The target was a bacterial Knr4/Smi1-like domain-containing protein.

Target sequence: MDNKPPKKVVTNDASIDNAETKLGVKYPQILRDKLKEHNGFTWGFFERFYPVFDEEDKFHTFDDVVRENENPNGWKRALPEGFVAIADDGGGYALVLSTNKDGKVYHYNNDTGDVTLFAENDEELKKKLDEQDMEMEKIKSED

Starting nanobody, numbered sequentially like the target: QVQLQESGGGLVQAGGSLRLSCAASGNISSNEIMGWYRQAPGKEREFVAAIARRDITNYADSVKGRFTISRDNAKNTVYLQMNSLKPEDTAVYYCASEESDYWGQGTQVTVSS

Backbone model:
Amino acid sequence: MDNKPPKKVVTNDASIDNAETKLGVKYPQILRDKLKEHNGFTWGFFERFYPVFDEEDKFHTFDDVVRENENPNGWKRALPEGFVAIADDGGGYALVLSTNKDGKVYHYNNDTGDVTLFAENDEELKKKLDEQDMEMEKIKSED
Amino acid sequence: QVQLQESGGGLVQAGGSLRLSCAASGNISSNEIMGWYRQAPGKEREFVAAIARRDITNYADSVKGRFTISRDNAKNTVYLQMNSLKPEDTAVYYCASEESDYWGQGTQVTVSS
């Protein structure tokens, strides 16, 4: 019966809506769909797109997007007002959403403090991140 | 497949301390979530503590403030420092990771009053 450790890593619209309300942002539909397929994931150069919290799956979701943005010594302090981090690459870059809910994804550079447009819409977002995934696979195969 | 080996259990009096270890075989990313569950006789296995990338941690309410999870990535090992132990902490303790497919044998912790 309990022969396997828990591997539940899915979420639902209600949990995503709760996170959006707390943070004042709106996820692009493609990211919402990805979270529902796998709550917390890697895409492109970003080693962690943050999960939304699930009280029933604390093991997989305790590094959730709300906690990451409410940390007074983390993104809350580092980001310009009006932006919320949704992913990072572990090396000082993040993808962020605007609290203006403009449907765009921005890139934040923690070394310079700059926020620049990353993707205008879902199609561009997917293209850029998939291209980054292909670049990562090329690097691994050349090793 | 990642294989996990628990150790460090034993018999201890209430108020005492134990340190559990979980050695991982295979390639475990420093980004992988690892943690501890426990199972007391006649009860379901329950979450105890977990550690994620950048050493972000989470604890069950029943152990918060008494237990500390930590990790040594150079040794592929996760630790559970258990202080102020209570008889209610008596259980078999199991290590887990995101990639674990099976529970190991666990390590027995018995806290006497």

Every structure and every gain, loss or tie described here was computed rather than measured.

The first design carried I33N/E98K, and the predicted result was a large loss in binding relative to the starting nanobody. I33, in CDR1, had packed against the target's F59, H60 and F62, while E98, in CDR3, only grazed F59 and H60. The variant could not be placed reliably. A polar asparagine may have suited that aromatic patch poorly, but the charge reversal could also have been responsible.

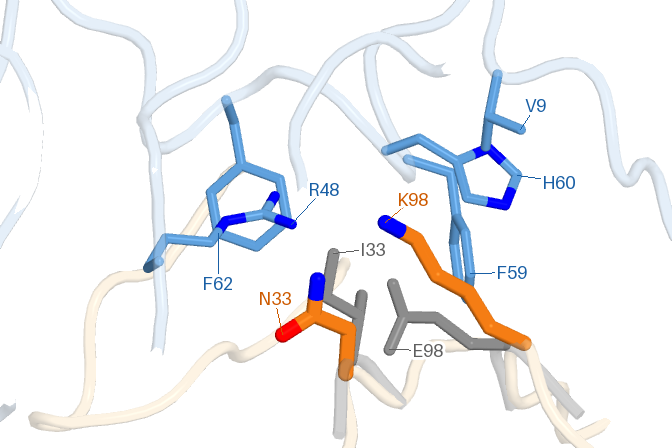
I33N/E98K laid onto the earlier pose, with old side chains gray, new ones orange and target residues, including F59, H60 and F62, blue. In every panel, a dashed line is a polar contact in that particular model; the text follows the consensus of the predictions, so the two can differ.

With E98D alone, predicted affinity held steady. The shorter acid kept its charge and still only brushed the target, at K7, F59 and H60. The binder's W103 gained a backbone hydrogen bond to target N3, but the starting nanobody remained the running best.

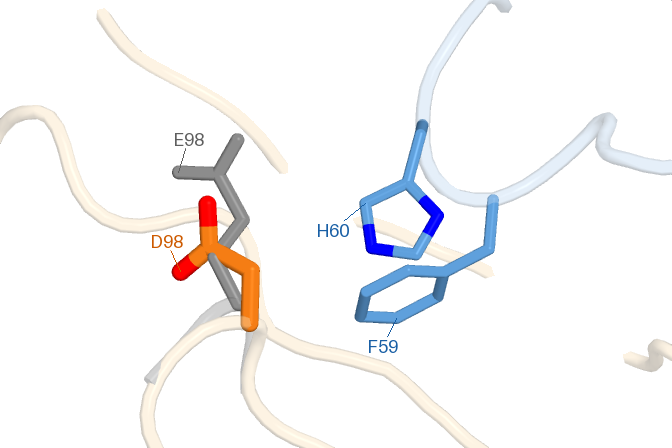
E98D beside target F59 and H60.

For the S100Y/D101G variant, modelled binding deteriorated. In CDR3, S100 had rested on the target's P5 and made a backbone hydrogen bond with K7, and D101 had formed a salt bridge with that lysine. No dependable pose emerged. Glycine could not have kept the bridge, though the bulky tyrosine may have contributed too.

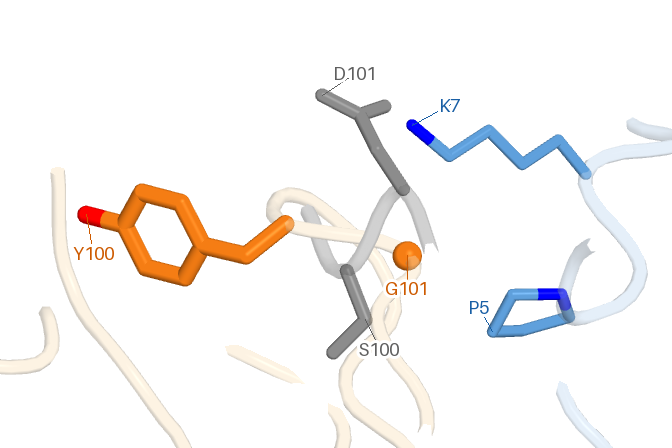
S100Y/D101G laid onto the earlier pose, near target P5 and K7.

E98W was worth a look, because it severely impaired predicted binding. The pose was too uncertain to read. Since aspartate had been tolerated here, the light contact with target F59 and H60 probably did not mean there was room for a large, uncharged ring.

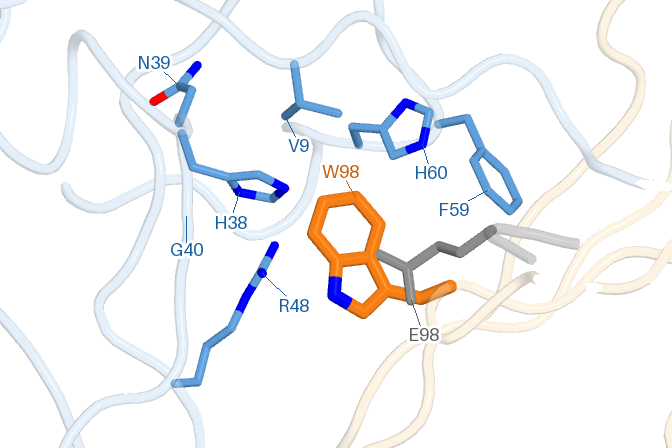
E98W with target residues including R48, F59 and H60.

In mutant D101F, computed binding was diminished, and the binder's placement was again unreliable. This mutation on its own removed the carboxylate that had paired with target K7, suggesting that the charge mattered in the starting design.

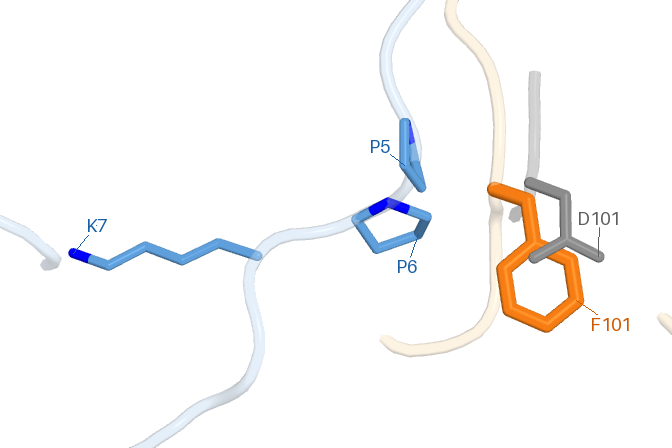
D101F near target P5, P6 and K7.

Y102I was examined next, and the prediction was a large loss relative to the running best. This CDR3 tyrosine had only skimmed the target's N3, K4 and P5, and the variant had no trustworthy pose. Such faint contacts did not explain the loss; perhaps the tyrosine helped shape its own loop.

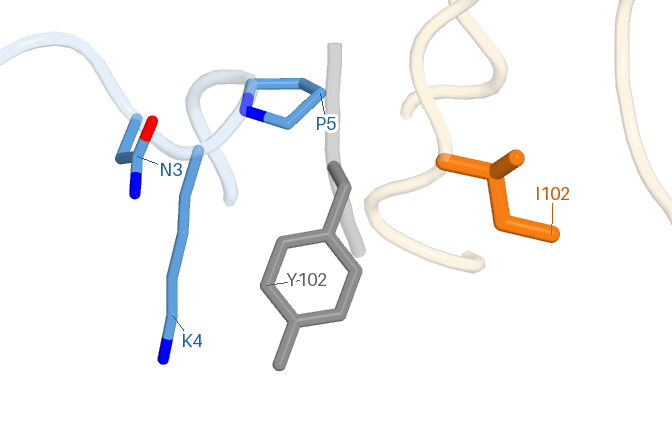
Y102I laid onto the earlier pose, near target N3, K4 and P5.

When the binder carried A96W, its expected affinity stayed about level. The CDR3 alanine had packed on target F59, whereas tryptophan lay against H60, and the binder's I33 and A50 lost their packing on F59. The ring seemed to trade one set of contacts for another, and it was not kept.

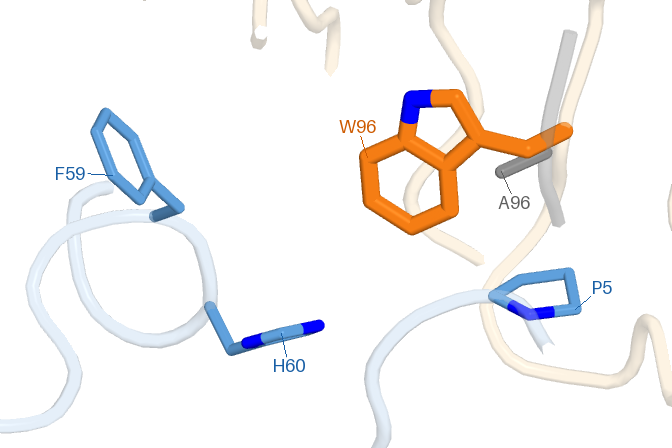
A96W with target P5, F59 and H60.

For D101Y, predicted binding weakened, with no settled pose. Tyrosine offered a hydroxyl that phenylalanine lacked, but still no negative charge for target K7. Every replacement of D101 had now lost ground, consistent with a useful salt bridge.

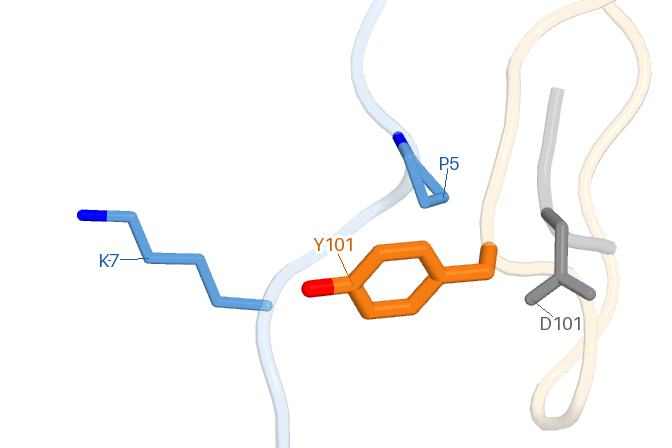
D101Y near target P5 and K7.

I56R merited attention, because it improved modelled binding. In CDR2, isoleucine had packed on target F62; arginine instead formed a salt bridge with E68, taking over from the binder's R54. The binder's R53 gained a bridge to target E47, and W103 a backbone hydrogen bond to N3. A long, positive side chain plausibly suited this acidic stretch, and I56R became the running best.

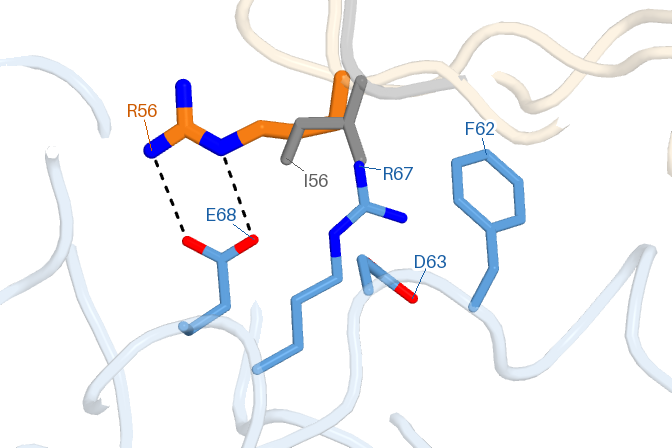
I56R with target F62, D63, R67 and E68.

In mutant I33L/I51V, built on that design, predicted binding was diminished. Leucine packed on the same target F59, H60 and F62 as isoleucine had, and position 51 in CDR2 hardly reached F62 before or after. The contacts did not explain the drop, and neither mutation could be singled out.

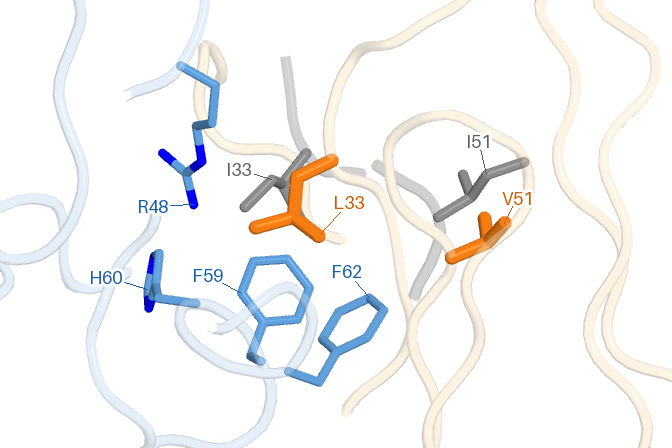
I33L/I51V with target R48, F59, H60 and F62.

For R56N, the computed result was rough parity with the running best. Asparagine gave up the bridge to target E68 but packed on D63 and hydrogen bonded to it. Among other shifts, the binder's A52 gained packing on D63 and R53 lost its bridge to E47. Position 56 apparently could use either acid as a polar partner. Arginine stayed.

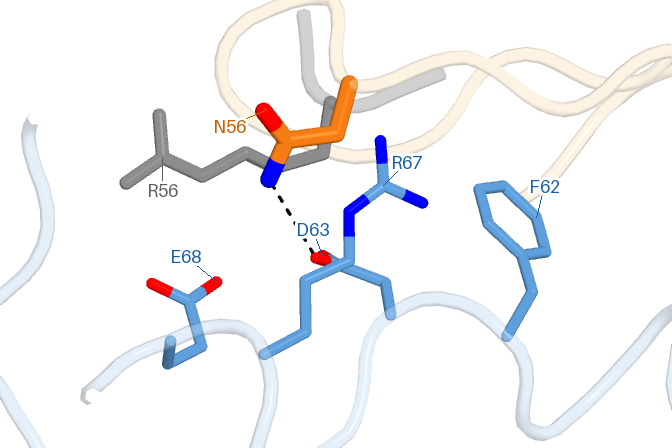
R56N with target F62, D63, R67 and E68.

With N58G in the binder, predicted affinity rose sharply. The CDR2 asparagine had packed on target F62, while glycine scarcely touched F62 or R67. However, the binder's framework D61 gained a salt bridge to target K58, and R56 added packing on E68, although W103 lost its backbone bond to N3. Removing the side chain may have let this face settle more comfortably. I56R/N58G became the running best.

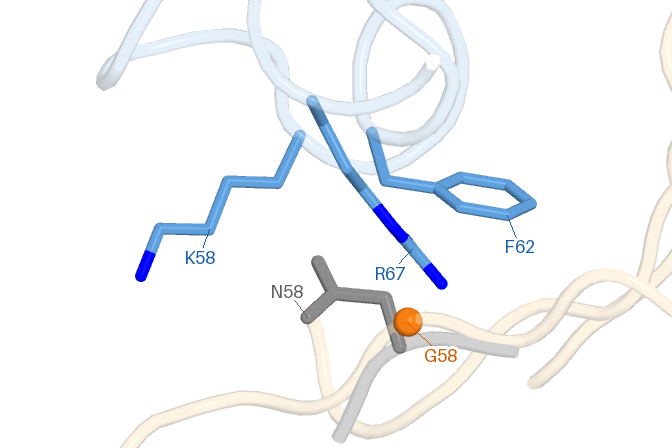
Binder mutation N58G with target K58, F62 and R67.

For the R53Y/R56P variant, modelled binding deteriorated. R53, in CDR2, had bridged target E47 and D88 and packed on R48, but tyrosine found no lasting contact. Proline packed on D63 in place of R56's bridge to E68. Stripping positive charge from a loop facing acids was a likely cause, though proline could also have strained the backbone.

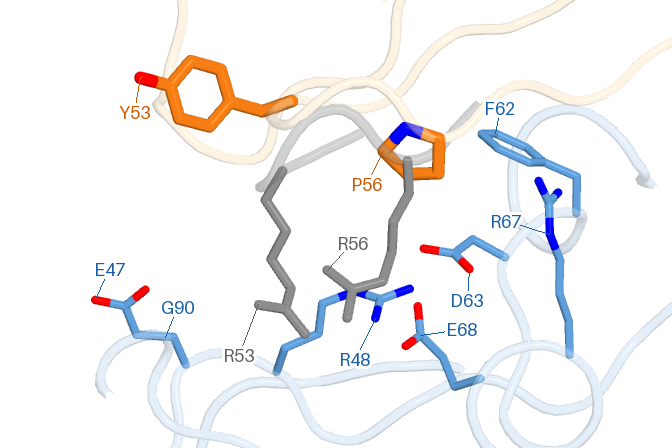
R53Y/R56P with target residues including E47, R48, D63 and E68.

I33W/R56H was worth a look, because it greatly impaired predicted binding. Tryptophan added target R48 and F62 to isoleucine's packing on F59 and H60, while histidine reduced the E68 salt bridge to a hydrogen bond. The binder also lost hydrogen bonds from R54 to target G90 and from T57 to R67, along with D61's bridge to K58. The large ring may have displaced the binder, but its effect was not separable from the histidine's.

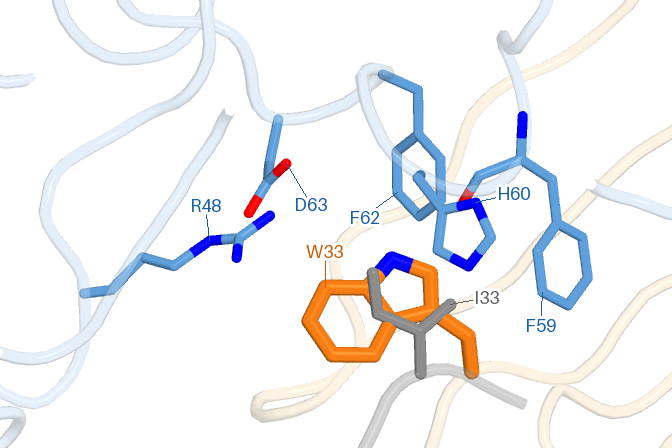
I33W with target R48, F59, H60, F62 and D63.

In mutant N31D/I33R, computed binding was enhanced. R33 kept the packing on target F59 and H60 and added a hydrogen bond to the F59 backbone and a salt bridge to D63, despite lying near the positive R48. The binder's R56 also gained packing on F62, and E98 on H60. In CDR1, N31 had grazed target E47, and D31 put a like charge beside it. The contacts made arginine the likelier contributor, but both mutations entered the running best together.

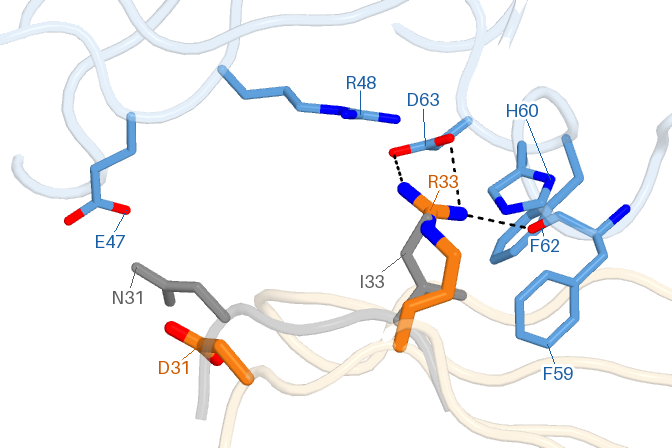
N31D/I33R with target residues including E47, R48, F59, H60 and D63.

R54L/E99L was examined on that background, and the prediction was parity with the running best. In CDR2, R54 by then only brushed target G90, and leucine only brushed D88 and G90. Position 99, in CDR3, made no stable contact either way. Both seemed peripheral, and neither mutation was kept.

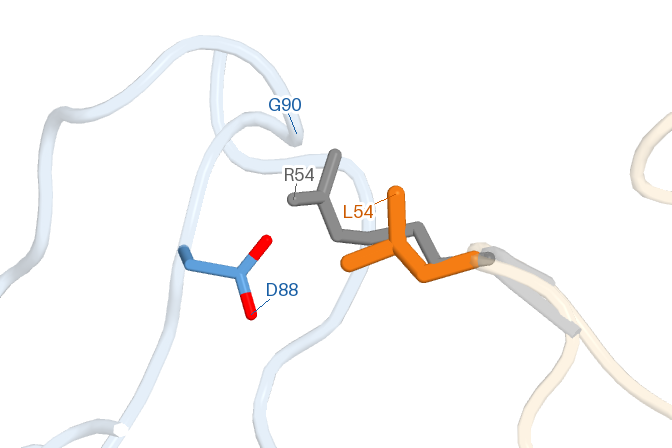
R54L near target D88 and G90.

When the binder carried R33K, its expected affinity fell steeply. Lysine still bridged target D63 and packed on F59 and H60, now also on F62, but its backbone partner shifted from F59 to H60. The binder's R53 lost its bridge to D88, R56 its packing on F62, and E98 its packing on H60. Charge alone was evidently insufficient; arginine's flat, branched guanidinium may have set a geometry that the other contacts depended on.

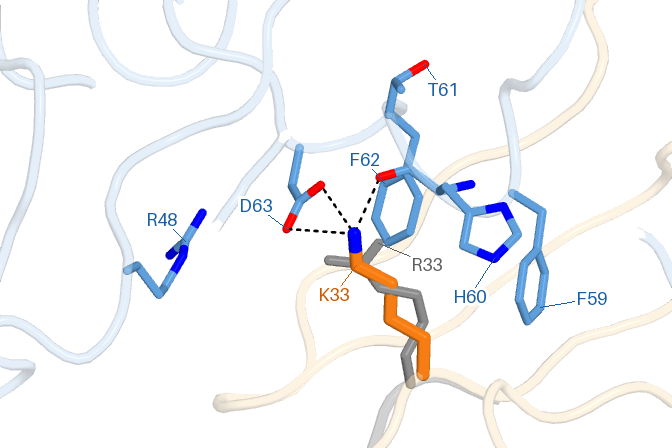
R33K with target residues including F59, H60, F62 and D63.

The best design overall was N31D/I33R/I56R/N58G, which had a confidently modelled interface and was predicted to bind far better than the start.

Final sequence: QVQLQESGGGLVQAGGSLRLSCAASGNISSDERMGWYRQAPGKEREFVAAIARRDRTGYADSVKGRFTISRDNAKNTVYLQMNSLKPEDTAVYYCASEESDYWGQGTQVTVSS

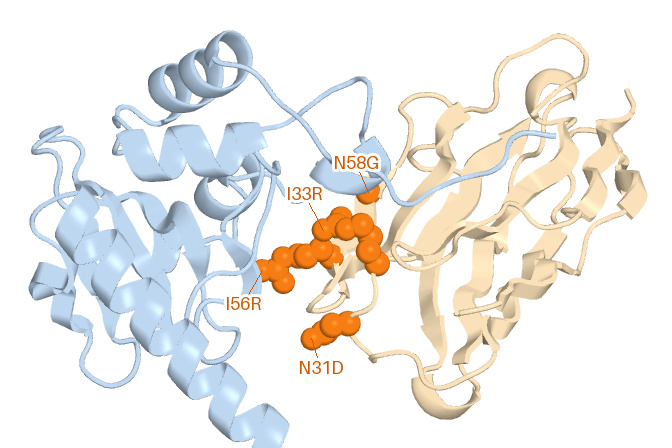
The final complex, with the target pale blue, the binder pale orange and side chains that differ from the start as orange spheres.

The predictions favored a binder that covered the target's aromatic F59, H60 and F62 and paired with the charges around them. Binder Y37, F47, A50, A52 and A96 supplied aromatic or small nonpolar packing on that patch, while W103 rested on the target's N-terminal segment. Position 33 did best with an arginine that lay on the rings and reached target D63. R53 served target E47 and D88, and position 56 suited arginine for E68 or, about equally when tried, asparagine for D63. Glycine was favored at binder position 58, with D61 pairing with target K58.

The predictions argued against lysine at 33, tryptophan at 98, where an acid was comfortable, and isoleucine in place of Y102. They also disfavored replacing D101, although its bridge to target K7 was not among the final contacts. Asparagine, leucine or tryptophan at 33, tyrosine at 53 and proline or histidine at 56 lost ground only in paired mutations, so they remained suspects rather than established causes.